# A minibinder against the strands and loops of an Imm33-like domain

The binder covered a patch of β-strands and neighbouring loops on a bacterial Imm33-like domain-containing protein. The strands presented aromatic and aliphatic side chains mixed with arginines and an aspartate, while the flanking loops and C-terminal tail were rich in glutamate. Every structure and outcome described here was computed, and none rests on a binding measurement.

Target sequence: MENSPYKEIQMDVCHRFRAPYYDCGWNLKLGISRNVRTGLLPIRGVRTPPENGTSGWYIWAGEEMSQAEDFFVPLHTRHIPHWCKIVIPYLGLAPGWRFIVTPDYEDVWHKDNTEE

Starting binder, 94 residues: QVTVRSLDELEAYLAEVVERRQAAIRAASPASARRLFLRAGFTILFLLKQIRNGRKGAEEGPLFYAGPVDPARVSRLAEEFTRRLREAYEEALR

The predicted pose of the binder on its target:
Amino acid sequence: MENSPYKEIQMDVCHRFRAPYYDCGWNLKLGISRNVRTGLLPIRGVRTPPENGTSGWYIWAGEEMSQAEDFFVPLHTRHIPHWCKIVIPYLGLAPGWRFIVTPDYEDVWHKDNTEE
Amino acid sequence: QVTVRSLDELEAYLAEVVERRQAAIRAASPASARRLFLRAGFTILFLLKQIRNGRKGAEEGPLFYAGPVDPARVSRLAEEFTRRLREAYEEALR
Repeated sequence: MENSPYKEIQMDVCHRFRAPYYDCGWNLKLGISRNVRTGLLPIRGVRTPPENGTSGWYIWAGEEMSQAEDFFVPLHTRHIPHWCKIVIPYLGLAPGWRFIVTPDYEDVWHKDNTEE
Repeated sequence: QVTVRSLDELEAYLAEVVERRQAAIRAASPASARRLFLRAGFTILFLLKQIRNGRKGAEEGPLFYAGPVDPARVSRLAEEFTRRLREAYEEALR
């Protein structure tokens, strides 16, 4: 099994949030919006159940999400450092988990805990 | 599981969800209000994106959408519900 070069950092995040660790799919694809490259914040991520060679991750920037069909583009997870390195520690979160992050803000939660 | 079979029913369902989230935001401290606002917006927008893309089930609750897809209307719902959530957040900061 090939391990992510960021496994330890990802497990640390999972520990901090009492979340199960799930392999980030380093050699799999994820969905990401091009607007993560514009400096727009916050950066958001949701992990859906993996399908068809994907990790299940969808990542985008901003308080809104475009409804355009091509908003999310496929990216191999190993290319994330060149697109949006701030998300790397969170990619070890399991399906069902979400994050919202900036350099000064961090929120991680499971879909079942949205109204605490 | 709640099955919703039209955009009118989807709007009504989401309006009730948004009202509950607005109430929680208004009742929260300023720090908690920001977290609740960002989470609520995240939930509604991702659900609508999934529906826009033809997905039948929602990740954020017991909703199953079995109605037609109208991308323009879904976009308007996303904009309107985001506006309502932001309104509650701004009120919580006062």

Each variant was built on, and compared with, the best design so far, called the template. All substitutions were in the binder.

## The charged rim

E60W replaced a binder loop glutamate that formed a salt bridge with the target's Arg98. Predicted affinity was essentially unchanged, and the template was kept. The tryptophan found no stable partner, which suggests that the salt bridge had contributed little.

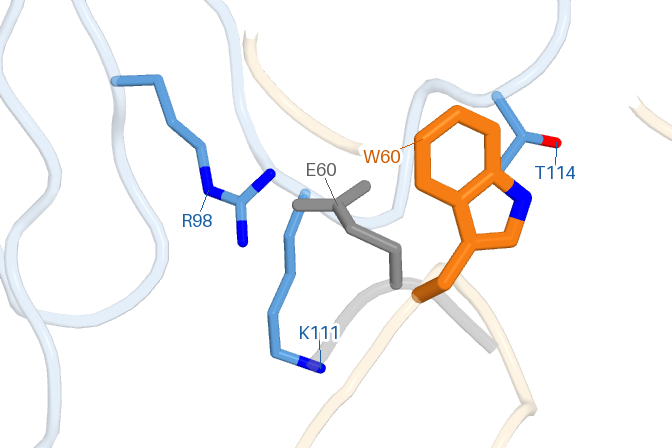
E60W beside the target's Arg98, Lys111 and Thr114, with the old side chain in gray, the new one in orange and target residues in blue. Throughout, dashed lines are the polar contacts of just the one model drawn; the text goes by what most predictions agree on, which may be fewer bonds.

R35D and E59R were made together. The binder's Arg35, in helix 2, lay against the target's Asp107, while its loop residue Glu59 only grazed the target's Pro49 and Lys111. The variant ranked far lower and was dropped. It could not be placed reliably on the target, so its contacts were unknown. Repulsion between the new aspartate and Asp107 is plausible, but neither substitution was tested alone.

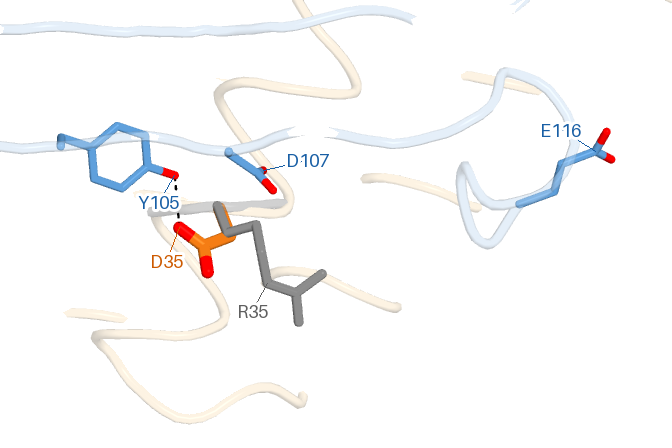
R35D near the target's Tyr105, Asp107 and Glu116.

In helix 1, R21H changed an arginine resting against the target's Glu115. The ranking held steady, and the arginine stayed. Histidine made no lasting contact, while the binder's Thr43 gained a hydrogen bond to the target's Arg98. The lost contact may have been minor, or offset by the new one.

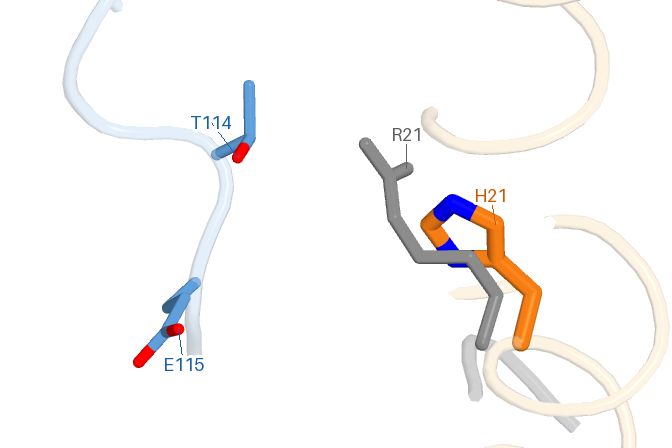
R21H with the target's Thr114 and Glu115.

## The target's Gln67 loop and nearby aromatics

K49W altered a helix 2 lysine that lay against the target's Met65, Gln67 and Phe72 and hydrogen-bonded to the backbone of Ser66, Gln67 and Ala68. Predicted affinity rose, and this variant became the template. The tryptophan kept those packing partners and the Ala68 bond, and also reached the target's Tyr58. The backbones of binder Trp49 and Leu45 now bonded to Gln67. A broad indole ring probably suited this partly aromatic surface better than a slender, charged side chain.

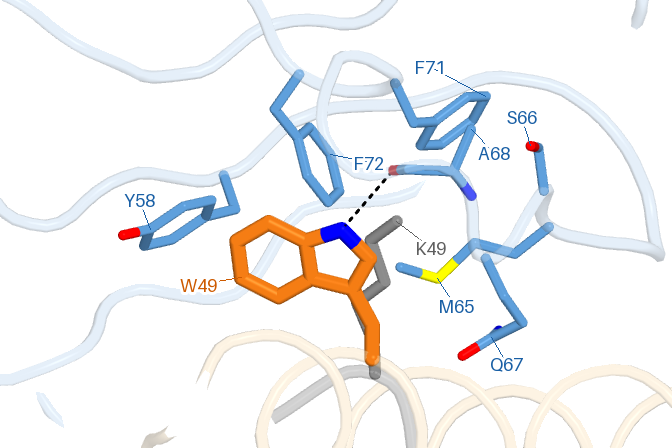
K49W among the target's Tyr58, Met65, Gln67, Ala68 and Phe72.

F37Y in helix 2 was paired with A78T in helix 3. The phenylalanine just brushed the target's Glu63, and the alanine sat against its Gln67. The variant ranked level with the template and was not adopted. Both new residues made the same contacts as the old, consistent with tolerant edge positions, although binder Leu45 lost its backbone bond to Gln67.

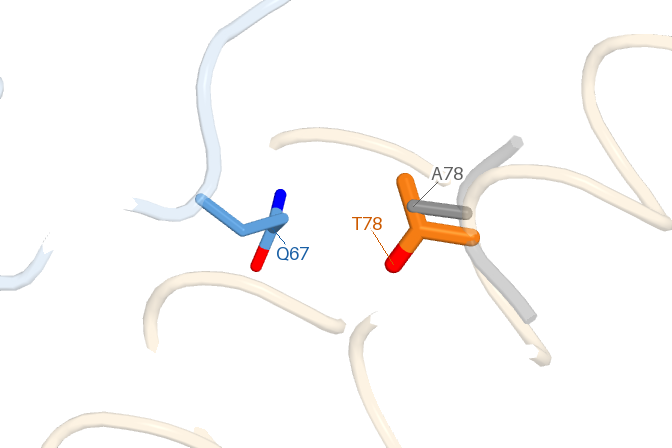
A78T beside the target's Gln67.

F46M exchanged a helix 2 ring that nestled among the target's Val46, Thr48, Tyr58 and Trp60. The result was a poorer predicted binder, so phenylalanine remained. Methionine touched the target's Val46, Trp60 and Met65 but missed Thr48 and Tyr58. Binder Trp49 also lost Tyr58, and binder Leu45 and Ala78 lost contacts with the target's Gln67. The rigid ring likely filled this hydrophobic patch better and helped seat its neighbours.

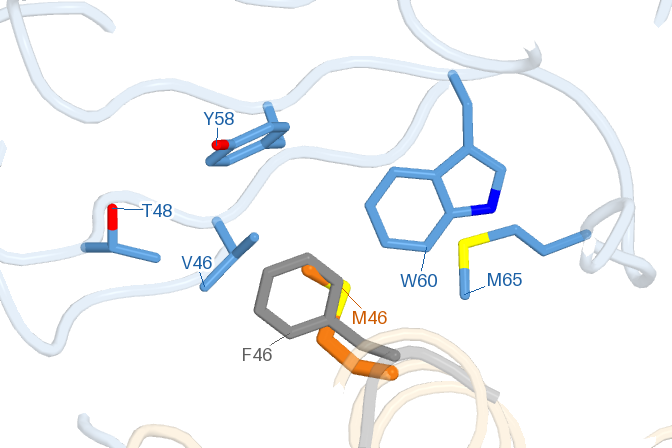
F46M with the target's Val46, Thr48, Tyr58, Trp60 and Met65.

R86H replaced a helix 3 arginine that, in this template, formed a salt bridge with the target's Glu64. Predicted affinity hardly moved, and the template stood. Histidine only skimmed the target's Glu63, so the ion pair appeared dispensable.

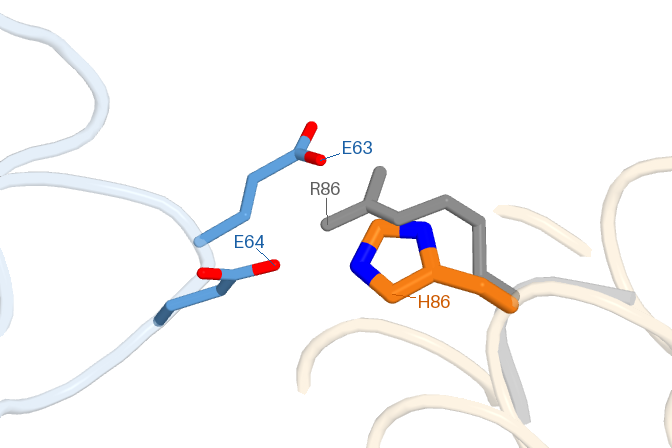
R86H near the target's Glu63 and Glu64.

## The target's tail and adjoining strands

A40Y in helix 2 and F64R in strand 2 changed two binder residues with no persistent target contact. The variant ranked higher, and both substitutions were carried forward. The tyrosine lay against the target's Thr114 and Glu115 and hydrogen-bonded to the latter, while the new arginine had no regular partner. Binder Arg35 gained a bond to the backbone of target Glu116, and binder Arg39 bonded to the backbone of target Asn113 and touched Thr114. A firmer hold on the tail could explain the gain, but the two substitutions were never separated.

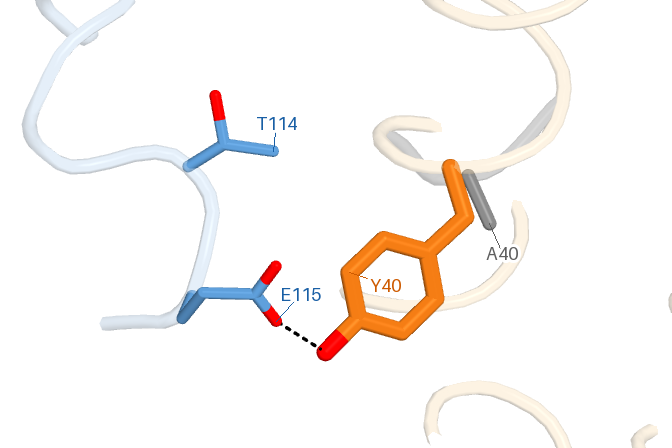
A40Y beside the target's Thr114 and Glu115.

R55E reversed the charge of a binder loop residue that hydrogen-bonded to the target's Tyr58. The variant was expected to bind about as well as the template, which was retained. Glutamate made only glancing contact with Tyr58, implying that the bond had mattered little.

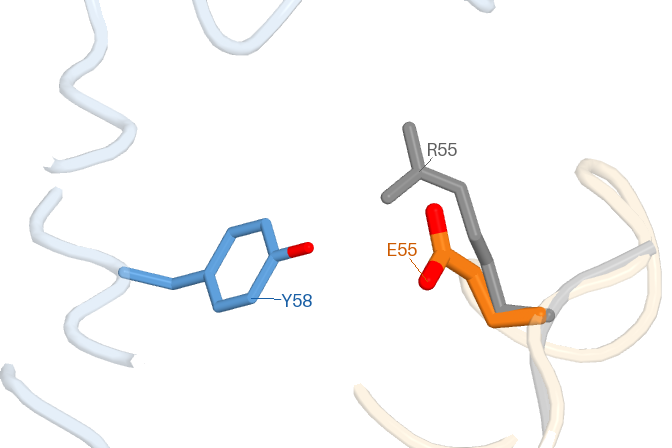
R55E next to the target's Tyr58.

R39H and F42Y both fell in helix 2. The arginine formed a salt bridge with the target's Asp107, leaned on Trp109 and Thr114, and bonded to the backbone of Asn113, Thr114 and Glu116. The phenylalanine covered the target's Arg44, Gly45, Val46, Trp60, Arg98, Ile100 and Trp109. Predicted affinity fell, and the pair was discarded.

Histidine hydrogen-bonded to Asp107 and still touched Trp109, but no longer reached the tail, and binder Arg21 and Arg35 also lost bonds there. Tyrosine kept most of the old ring's packing and added bonds to the backbone of target Gly45 and Phe99. Release of the tail is a likely cause, though a cost from the tyrosine could not be excluded.

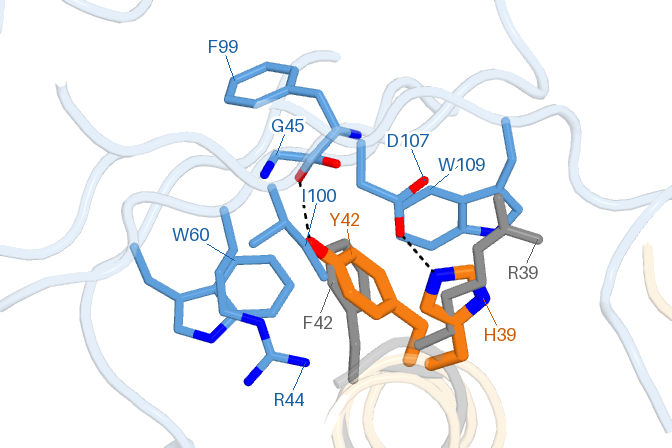
R39H and F42Y with the target's Arg44, Gly45, Trp60, Phe99, Ile100, Asp107 and Trp109.

## Along the binder's helix 2

L45Y enlarged a residue that lay against the target's Glu64 and Met65 and bonded through its own backbone to Gln67. The ranking was much the same, and leucine was kept. Tyrosine preserved these contacts, adding a hydrogen bond to Glu64 and packing against Gln67. The contacts did not explain why this brought no gain.

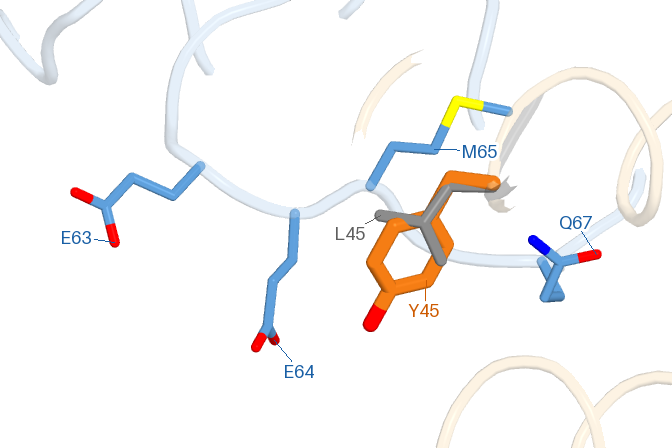
L45Y near the target's Glu63, Glu64, Met65 and Gln67.

L38A trimmed a leucine that touched the target's Glu63, Ile100 and Tyr105 and whose backbone bonded to Arg44. Predicted affinity stayed about level, leaving the template in place. Alanine retained only the backbone bond, and binder Arg34 lost contact with Tyr105. The leucine's packing therefore seemed to add little.

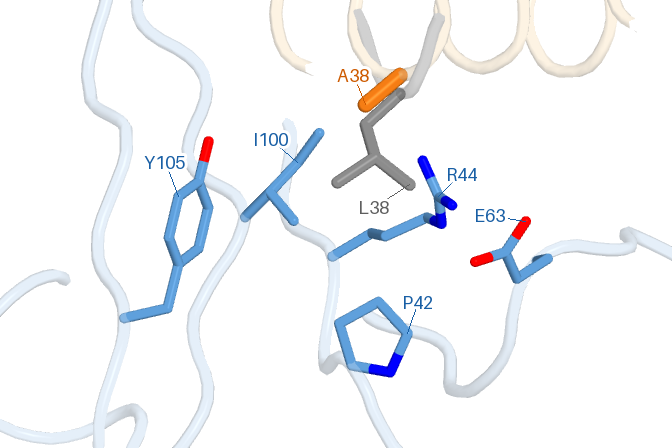
L38A with the target's Pro42, Arg44, Glu63, Ile100 and Tyr105.

R39Y changed only the binder arginine that linked the target's Asp107 and Trp109 to Asn113, Thr114 and Glu116 in the tail. This variant was expected to be a far weaker binder and was set aside. Tyrosine lay against the target's Ile100, Asp107 and Trp109 and hydrogen-bonded to Asp107, but made no tail contacts. Binder Arg35 traded its Glu116 bond for a salt bridge with Asp107. Binder Arg34 gained one with target Glu63 but, like binder Leu38, lost the target's Tyr105. Together with the histidine variant, this suggested that position 39 needed arginine's charge and reach to hold strand and tail at once.

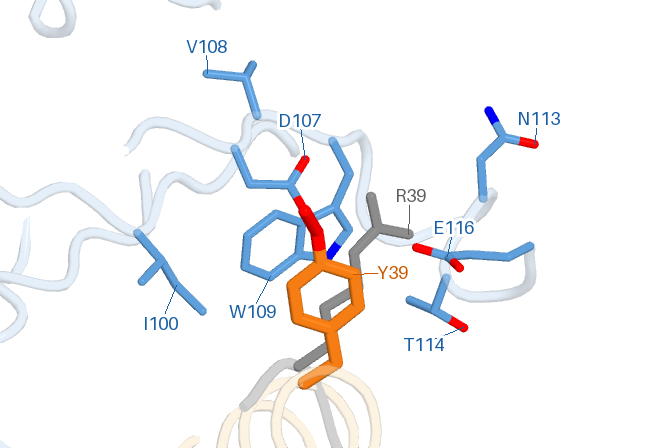
R39Y among the target's Ile100, Asp107, Trp109, Asn113, Thr114 and Glu116.

L38F put a ring in place of the leucine beside the target's Glu63, Ile100 and Tyr105. It gave a comparable predicted binder and was not taken forward. Phenylalanine touched Ile100 and Tyr105 and kept the backbone bond to the target's Arg44. As with alanine, side-chain size appeared unimportant here.

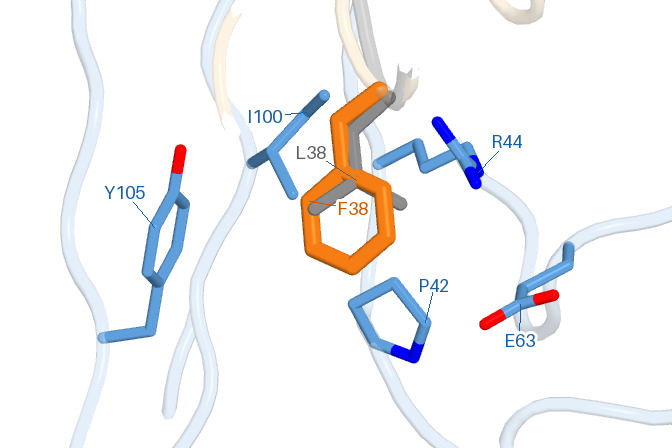
L38F with the target's Pro42, Arg44, Glu63, Ile100 and Tyr105.

F42Q swapped in an amide for the ring that covered the target's Arg44, Gly45, Val46, Trp60, Arg98, Ile100 and Trp109. Predicted affinity increased, making this the new template. Glutamine kept most of the packing and hydrogen-bonded to Arg44 and the backbone of Gly45. The site mixed polar groups with hydrophobic walls, and a slim, neutral amide probably satisfied the former while still fitting the latter.

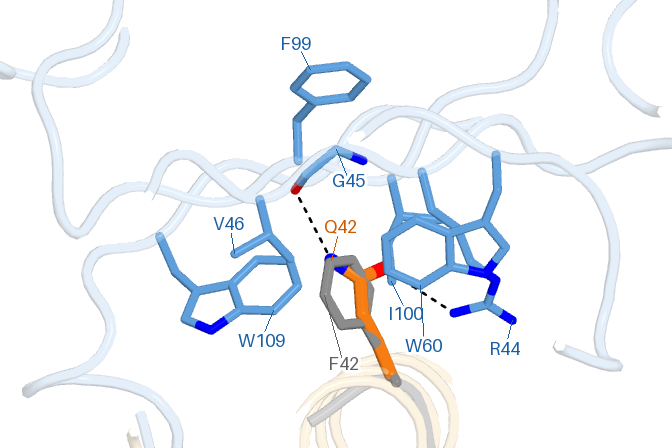
F42Q among the target's Arg44, Gly45, Val46, Trp60, Ile100 and Trp109.

Q42D was combined with N53W. The glutamine held the contacts just described, while the asparagine, further along helix 2, bonded to the backbone of target Gln67 and Glu69 and rested against Glu69. Predicted affinity decreased sharply, and neither substitution was kept.

Aspartate formed salt bridges with the target's Arg44 and Arg98 and touched Trp60 and Trp109, but lost Gly45, Val46 and Ile100. The new tryptophan lay on the target's Ala68 and Glu69 without the asparagine's hydrogen bonds. Binder Trp49 lost its Ala68 bond, and binder Arg86 gained a salt bridge with target Glu64. Burying a short, charged side chain may have been costly, as may losing the loop bonds, but the two effects could not be told apart.

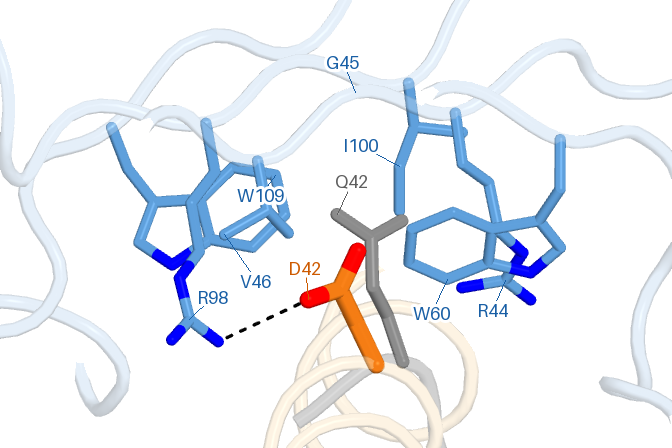
Q42D with the target's Arg44, Gly45, Val46, Trp60, Arg98, Ile100 and Trp109.

## The edge at the target's Glu63 and Met65

R86E reversed the charge of the helix 3 arginine, which now paired with the target's Glu63. The variant ranked alongside the template and did not replace it. Glutamate had no consistent target contact, again suggesting that a salt bridge here was optional.

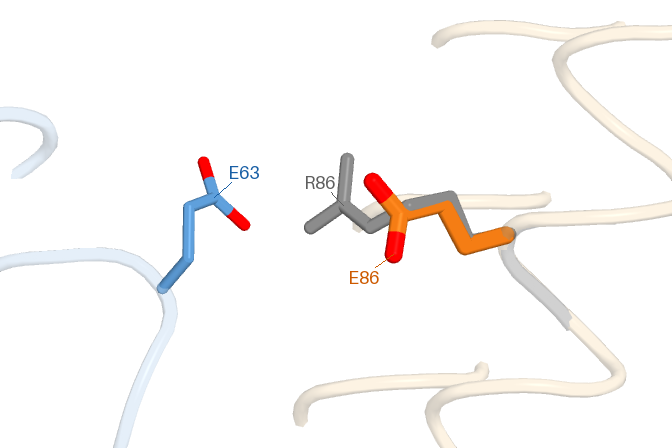
R86E near the target's Glu63.

L45A shortened the helix 2 leucine, which in this template touched the target's Met65. Predicted affinity was little changed, and leucine stayed. Alanine still reached Met65, and its backbone bonded to the target's Gln67. Binder Phe46 gained contact with Met65, while binder Asn53 lost its bonds to target Gln67 and Glu69. With tyrosine also tolerated, position 45 seemed to depend little on its side chain.

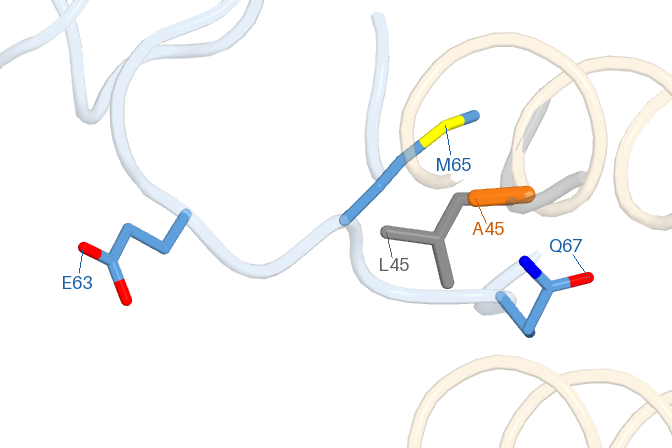
L45A beside the target's Glu63, Met65 and Gln67.

## The whole interface

The best design carried A40Y, F42Q, K49W and F64R. It ranked far higher than the start, and its interface was predicted with confidence.

Final sequence: QVTVRSLDELEAYLAEVVERRQAAIRAASPASARRLFLRYGQTILFLLWQIRNGRKGAEEGPLRYAGPVDPARVSRLAEEFTRRLREAYEEALR

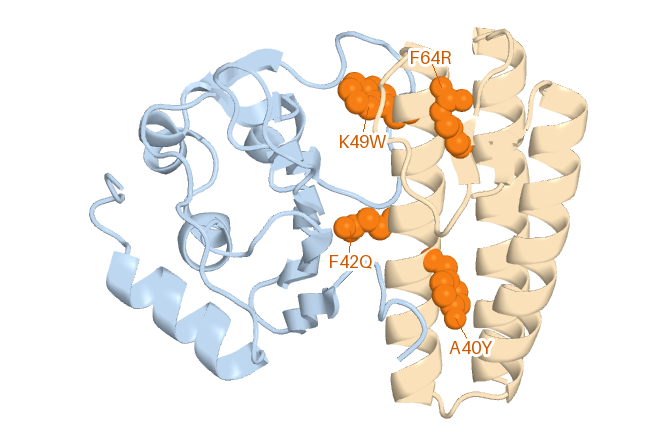
The final complex, with the target in pale blue, the binder in pale orange and side chains that differ from the start as orange spheres.

The predictions favored a binder whose helix 2 joined the target's strands to the loop and tail flanking them. On the strands, they preferred a neutral, hydrogen-bonding glutamine at binder position 42 and a phenylalanine at 46 against the target's Val46, Tyr58 and Trp60. At 49 they preferred a large aromatic spanning the target's Tyr58 and Gln67 loop. Toward the tail they favored arginine at 39, paired with the target's Asp107, and tyrosine at 40, although that was tested only alongside F64R.

Binder positions 38 and 45 accepted both small and large side chains, and peripheral salt bridges from 60 and 86 made little predicted difference. The predictions argued against replacing the binder's Arg39 or giving up its ring at 46. They also cautioned against aspartate at 35 or 42, though each was seen only with a second substitution, E59R or N53W, that may have caused some or all of the loss.